The target is PTS glucose transporter subunit IIA, from Erysipelotrichales: MFKFLKNKSKKKILAPSEGYLMDLKSSKDELFSQKTLGDGFYIKMSDDKVYSPINGVVVSVFPTNHAFCIKGHNGEEIMVHIGVDTNLLNNGVIESKFKKGDEISEGDLLAEINLEEFKRLRIDAEVYVFILNNLEIDKDYRNDKSYVYDGDCILEMKE

The starting antibody Fv, with heavy (HC) and light (LC) chains each numbered sequentially: VH: QVHLQQSGAELMKPGASVKISCKASGYTFTDHLMEWVKQRPGHGLEWIGDIYPGNGKTNYNENFKGKATFTADSSSNTAYMQLSSLTSEDSAVYYCARSARSSDYVFLYWGQGTLVTVSA VL: DIVMTQSPSSLTVTAGEKVTMSCKSSQSDDENYSYSNLLTWYQQIPGQPPKLLIYWASIRYSGVPDRFTGSGSGTDFTLTINSVQAEDLAVYYCQNYYDGTVTFGAGTKLELK

Structure prediction before any mutation:
Amino acid sequence: MFKFLKNKSKKKILAPSEGYLMDLKSSKDELFSQKTLGDGFYIKMSDDKVYSPINGVVVSVFPTNHAFCIKGHNGEEIMVHIGVDTNLLNNGVIESKFKKGDEISEGDLLAEINLEEFKRLRIDAEVYVFILNNLEIDKDYRNDKSYVYDGDCILEMKE
Amino acid sequence: QVHLQQSGAELMKPGASVKISCKASGYTFTDHLMEWVKQRPGHGLEWIGDIYPGNGKTNYNENFKGKATFTADSSSNTAYMQLSSLTSEDSAVYYCARSARSSDYVFLYWGQGTLVTVSA
Amino acid sequence: DIVMTQSPSSLTVTAGEKVTMSCKSSQSDDENYSYSNLLTWYQQIPGQPPKLLIYWASIRYSGVPDRFTGSGSGTDFTLTINSVQAEDLAVYYCQNYYDGTVTFGAGTKLELK
Repeated sequence: MFKFLKNKSKKKILAPSEGYLMDLKSSKDELFSQKTLGDGFYIKMSDDKVYSPINGVVVSVFPTNHAFCIKGHNGEEIMVHIGVDTNLLNNGVIESKFKKGDEISEGDLLAEINLEEFKRLRIDAEVYVFILNNLEIDKDYRNDKSYVYDGDCILEMKE
Repeated sequence: QVHLQQSGAELMKPGASVKISCKASGYTFTDHLMEWVKQRPGHGLEWIGDIYPGNGKTNYNENFKGKATFTADSSSNTAYMQLSSLTSEDSAVYYCARSARSSDYVFLYWGQGTLVTVSA
Repeated sequence: DIVMTQSPSSLTVTAGEKVTMSCKSSQSDDENYSYSNLLTWYQQIPGQPPKLLIYWASIRYSGVPDRFTGSGSGTDFTLTINSVQAEDLAVYYCQNYYDGTVTFGAGTKLELK
């Protein structure tokens, strides 16, 4: 009963990391700042851990673990993208236990980054969340505060 | 505004070498891979390889190892490709193209092309 | 070596018609990674360099008209133009990326009657 009611009302997109919440327009990546992937946000990470922003299924994993597409149980299709300058990444810099087809719950540890390698490669520790499937936003908390903790609700999507 | 300006057409003899330039503007030259692509009539597009101007690291298509050599000059924002031991098979239009930062090998901006003609 | 097979090699259609062209990759996903997401479509208008149309199989680049749609997964990909216009006269190339290597298809030439 309780899970049924929570799941039916939950189209929340949570912060995947602790850090400073940023507008996509500020991104150094032209494809991200132009929103060609869709609306969303990014976080200048204060920690080395990336958590899932939604409940769903991992539907794709990009080589080096720098991006994950997650299909939510309520129809959300999102991408979690770790870092800019992903051409510089080697295997082992971003580690994840998740593979295509895995179930994932909000707040699960999706990935861990090697901050020393990011610094050595001059890659900013940033995590992006894109809404890929043109869902309309019901409630928008992106302007409520500039610093967020993992699990803070950033967006609520319309059904 | 991102722009890639390539050097002009070259008429070359077999056995010679040629060096093609690609001058970049409108972005930070050292932040992006510079790609090189060959196009012969009837053969479509062939990826030659790339250079990361930030550290000089190169990657070559196996088919072009020994044929193509990439360099970059960060003081002039210019990438170069040298083709050695030219044959008629090297007659083509050659493009430079700049990759996106985070989209693996998505070529966002292309130079106008440089025609190389190898004839006796 | 990866092979990208495009079909047909050429099409002749009337303006306003729907066009579909195919790109097949010899490389599929593996247990760890979804390489099928790394497919790109380019348009090359005669006398011009290629232009980015679609990346990551289905994402339209900025400024690309919505009549262009990329779809597919695994090894089979499709570019669709819902209502062909005169300015769409071009050669269309698919491209994949696998393990540091970029491979193009041979292209599909679109001609208008």

Every structure and binding outcome described here is computed rather than measured.

What does LC Y33W, a larger aromatic ring in CDR-L1, do?

Result: It is predicted to weaken binding sharply. LC Tyr33 rests against target Val61, Phe62 and Pro63, whereas the tryptophan variant cannot be placed reliably on the target. The bulkier ring may not fit this surface. The starting design remains the incumbent, the best design so far.

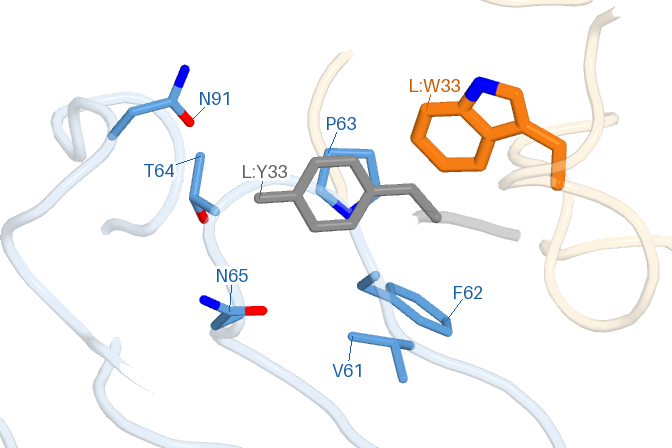
LC Y33W overlaid on the earlier pose, with the old side chain gray, the new one orange and target residues, including Val61, Phe62 and Pro63, blue. Each close-up shows one of several predicted models, with close polar atoms joined by dashes; the text follows the consensus of the predictions, so the two can differ.

How does the framework substitution LC Y55D fare?

Result: This is expected to hurt badly. LC Tyr55 lies against target Leu31, Thr36 and Leu37 and hydrogen-bonds to Thr36. With aspartate, no dependable complex emerges. A short, charged side chain is probably a poor cover for those leucines.

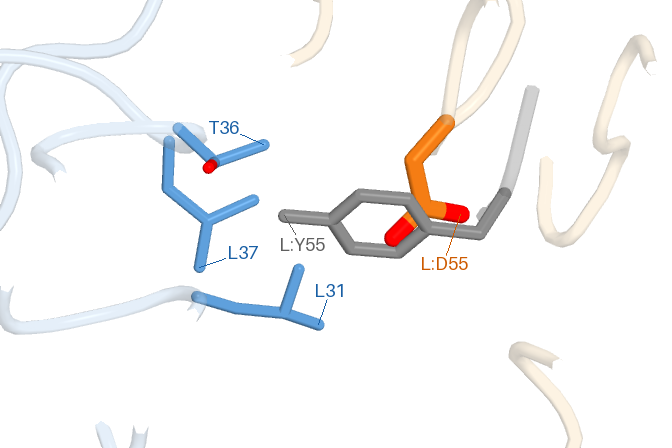
LC Y55D with target Leu31, Thr36 and Leu37.

What happens when LC L38Y adds a ring to CDR-L1?

Result: The substitution is predicted to impair binding. Leucine touches target Phe62 and Pro63, while tyrosine keeps only Pro63. The LC Ser34 side chain also loses its hydrogen bond to the backbone of target Val61, although HC Ser102 gains a backbone bond with target Val84. The extra bulk may disturb how CDR-L1 sits.

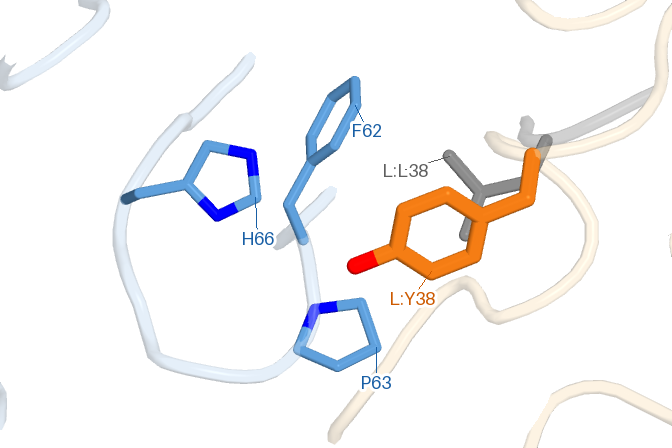
LC L38Y beside target Phe62, Pro63 and His66.

What about HC R98Y, which removes a positive charge from CDR-H3?

Result: Binding is predicted to weaken greatly. HC Arg98 forms a salt bridge with target Glu30, and the tyrosine variant has no trustworthy bound arrangement. A neutral ring cannot supply that charge pairing, which may explain the loss.

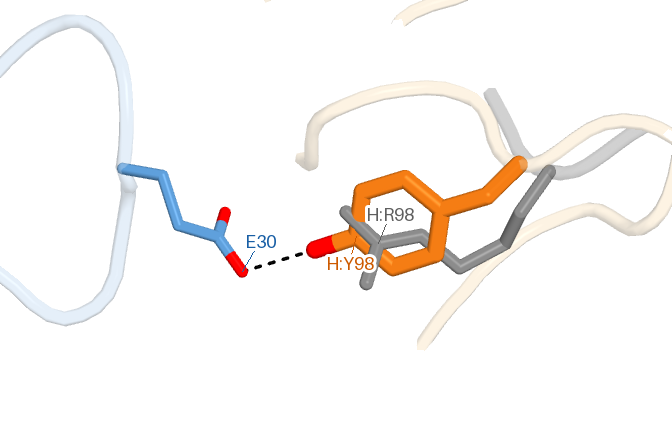
HC R98Y with target Glu30.

Further along CDR-H3, what is the effect of HC S102N?

Result: It is predicted to impair binding severely. The backbone of HC Ser102 hydrogen-bonds to target Asp29, His81 and Thr86. Its hydroxyl bonds to target Asp29 and the backbone of Asp85, and the residue also touches target Phe32. Asparagine leaves the binding mode uncertain, so polarity alone seems insufficient here.

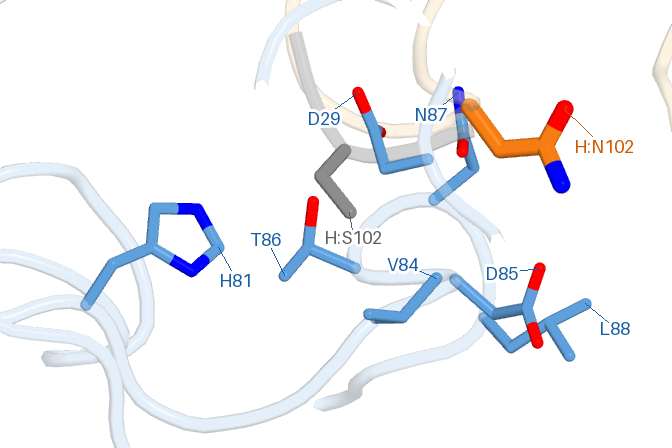
HC S102N overlaid on the earlier pose, near target Asp29, His81, Asp85 and Thr86.

How does a hydrophobic residue do there, in HC S102L?

Result: Leucine is expected to hurt considerably. It keeps the backbone bonds to target Asp29 and His81 and lies against target Asp29, Phe32, Gly83 and Tyr128, but the hydroxyl's bonds and the bond to Thr86 disappear. Next door, HC Arg101 loses its salt bridge to target Asp85 and its backbone bond with Thr86. The added packing apparently cannot repay the damage to this polar network.

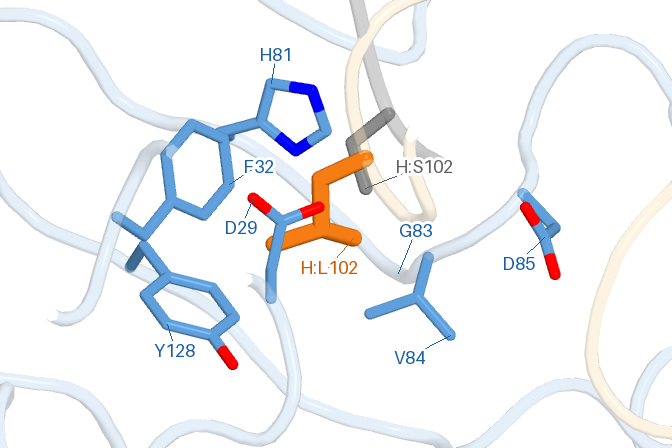
HC S102L among target Asp29, Phe32, His81, Gly83 and Tyr128.

What does a positive charge do, in HC S102R?

Result: This variant is predicted to weaken binding drastically. Target Asp29 and Asp85 might look like partners for arginine, yet serine's hydrogen-bond network gives way to a complex that cannot be modelled with confidence. There is probably too little room for so long a side chain.

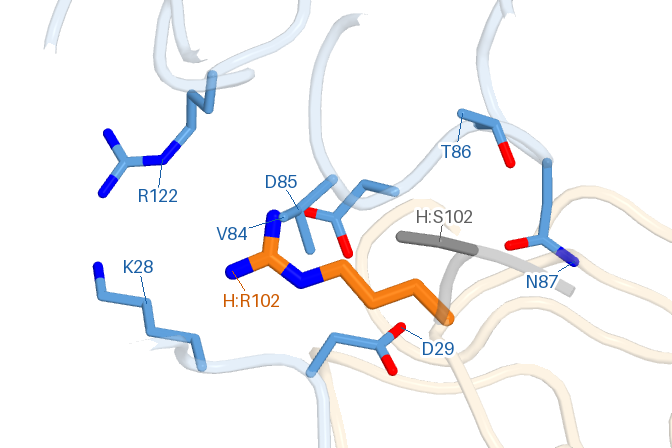
HC S102R overlaid on the earlier pose, near target Lys28, Asp29, Asp85 and Arg122.

Back in CDR-L1, what comes of LC N37D?

Result: It is predicted to improve binding. Asparagine leans on target Phe62, whereas aspartate hydrogen-bonds to target Ser60. LC Tyr33 also gains contact with target Thr64 and a hydrogen bond to Asn91. A carboxylate is a good acceptor for a serine hydroxyl and may help seat the loop without adding bulk. This variant becomes the incumbent.

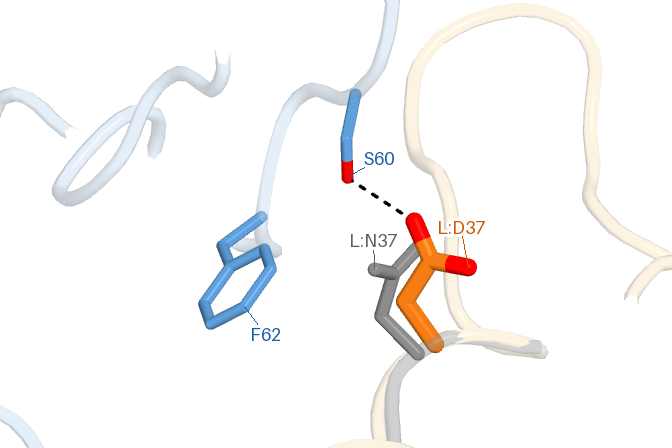
LC N37D with target Ser60 and Phe62.

With LC Asp37 carried forward, how does nearby LC S34G compare?

Result: Glycine is expected to hurt a great deal. LC Ser34 sits against target Ser60 and bonds to the backbone of Val61 through its own backbone and hydroxyl. Glycine only grazes this strand. LC Asp29 loses its salt bridge to target Lys100, and LC Tyr33 its contact with target Phe62. New HC contacts, including those with target Arg122 and Asp124, do not compensate for what may be a looser CDR-L1.

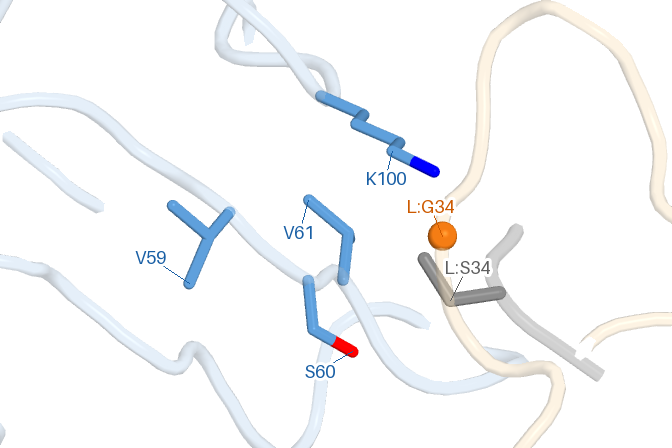
LC S34G beside target Val59, Ser60, Val61 and Lys100.

What if LC Y33Q trades the ring for a flexible amide?

Result: The trade is predicted to impair binding heavily. In the incumbent, LC Tyr33 spans target Val61 through Thr64 and bonds to Asn91. Glutamine retains only the Pro63 contact and adds a hydrogen bond to target Asn65. Together with the tryptophan variant, this suggests a surface suited to tyrosine's particular size and shape.

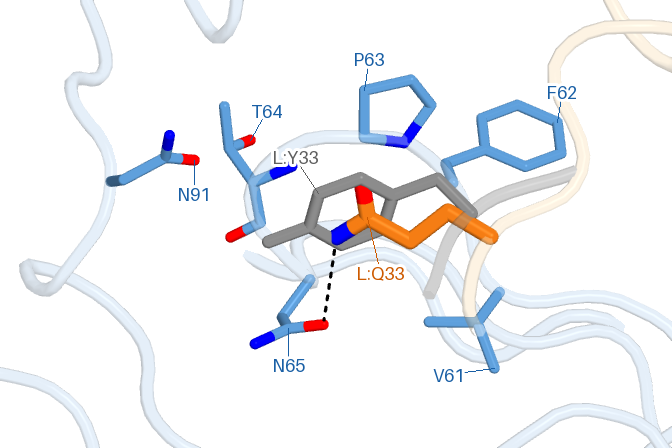
LC Y33Q with target Val61 through Asn65, and Asn91.

How does LC Y55D behave now that LC Asp37 is present?

Result: Again, binding is predicted to weaken sharply. Removing the tyrosine that covers target Leu31 and Leu37 and bonds to Thr36 still leaves no reliable complex. The gain in CDR-L1 does not appear to make this patch dispensable.

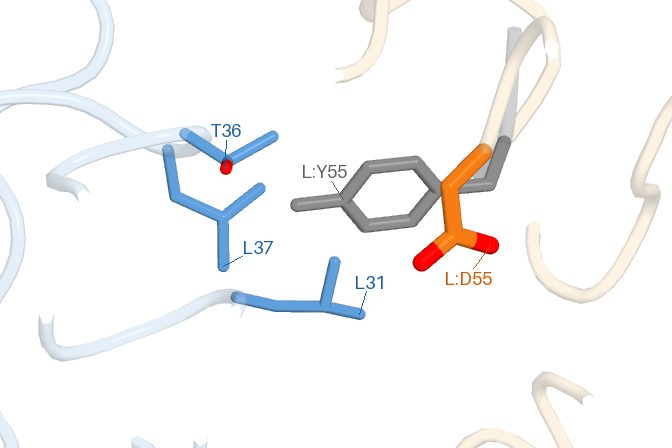
LC Y55D near target Leu31, Thr36 and Leu37.

What happens when HC S102G removes the side chain altogether?

Result: This is expected to hurt substantially. Glycine preserves the backbone bonds to target Asp29 and His81 but gives up serine's other contacts. LC Tyr33 also loses target Thr64 and Asn91, though LC Asp37 picks up target Phe62. Since both larger and smaller replacements fare poorly, serine probably offers a useful combination of compactness and a well-placed hydroxyl.

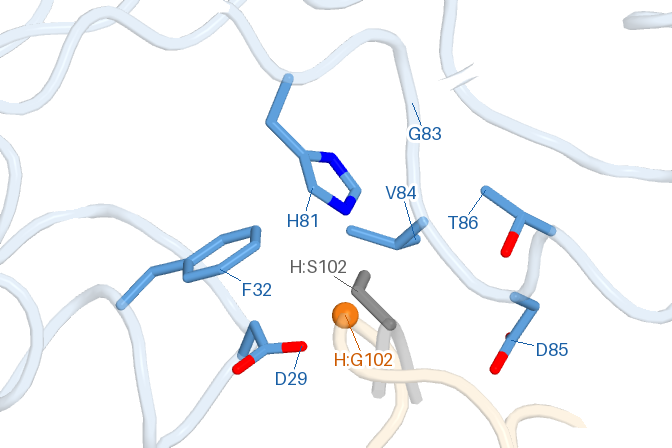
HC S102G among target Asp29, Phe32, His81, Asp85 and Thr86.

What does HC D104P, a proline in CDR-H3, do?

Result: It is predicted to strengthen binding greatly. In the incumbent, HC Asp104 hydrogen-bonds to target His66; proline instead rests on target Asn87. HC Ser102 gains packing against target Asp29 and a backbone bond with Val84 while losing its bond to His81. HC Arg101 gives up its packing and backbone bond with target Asp85. These mixed changes do not clearly explain so large a gain, but proline may hold the loop in a favorable shape. The variant takes over as incumbent.

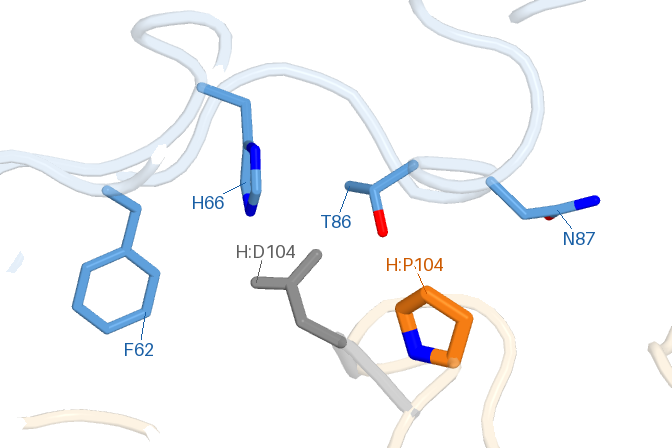
HC D104P with target Phe62, His66, Thr86 and Asn87.

On that background, how does HC D31L in CDR-H1 fare?

Result: It is predicted to leave binding about the same. Aspartate and leucine each only brush target Asp85, so this peripheral position seems indifferent to the swap. The incumbent stays.

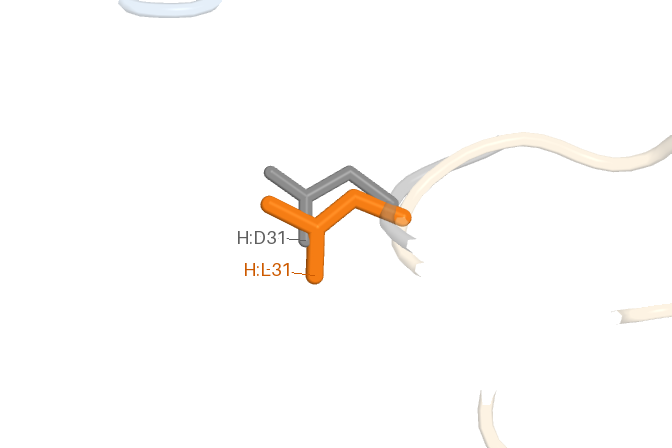
HC D31L, with no target residue close enough to draw.

What is the effect of LC A57L, a larger side chain in CDR-L2?

Result: The substitution is expected to help. Neither alanine nor leucine makes a lasting contact with the target, and the salt bridge between LC Asp29 and target Lys100 is lost. The contacts do not explain the gain. The variant becomes the incumbent.

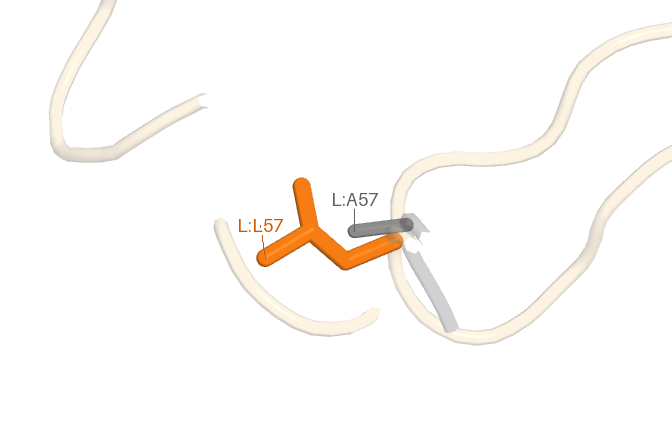
LC A57L, with no target residue near enough to show.

The best design overall carries LC N37D + HC D104P + LC A57L and is predicted to bind far better than the start: VH: QVHLQQSGAELMKPGASVKISCKASGYTFTDHLMEWVKQRPGHGLEWIGDIYPGNGKTNYNENFKGKATFTADSSSNTAYMQLSSLTSEDSAVYYCARSARSSPYVFLYWGQGTLVTVSA VL: DIVMTQSPSSLTVTAGEKVTMSCKSSQSDDENYSYSDLLTWYQQIPGQPPKLLIYWLSIRYSGVPDRFTGSGSGTDFTLTINSVQAEDLAVYYCQNYYDGTVTFGAGTKLELK

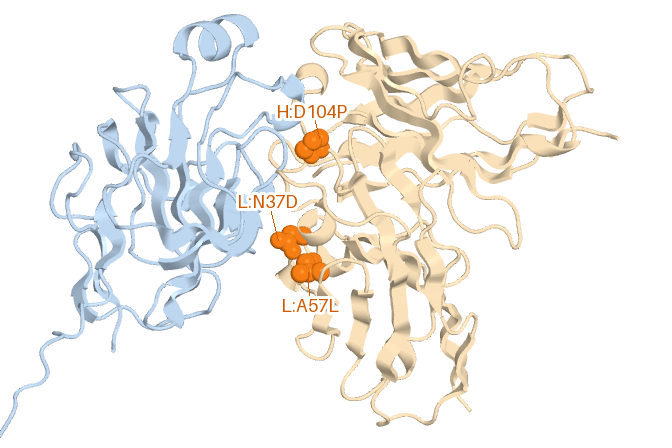
The final complex, with the target pale blue, the binder pale orange and the substituted side chains as orange spheres.

So what does this target want? In CDR-H3, the predictions favor a small hydroxyl side chain, HC Ser102, tucked against target Asp29, Phe32, Val84 and Thr86. Around it, positive charges meet acids: HC Arg98 pairs with target Glu30, and HC Arg101, never itself varied, with target Asp85. Proline is preferred over aspartate at HC 104, against target Asn87.

Along target Ser60 to Thr64, the predictions favor compact hydrogen-bonding residues, LC Ser34 and Asp37, with packing from LC Tyr33 and Leu38. Target Leu31, Thr36 and Leu37 suit the ring and hydroxyl of LC Tyr55, with the unvaried LC Trp56 covering neighboring hydrophobic surface. Leucine is favored at LC 57 despite having no steady contact.

The predictions argue against replacing HC Ser102, removing the charge at HC 98, putting an acid at LC 55 or glycine at LC 34, trading the LC Tyr33 ring for an amide, and adding bulk at LC 33 or 38.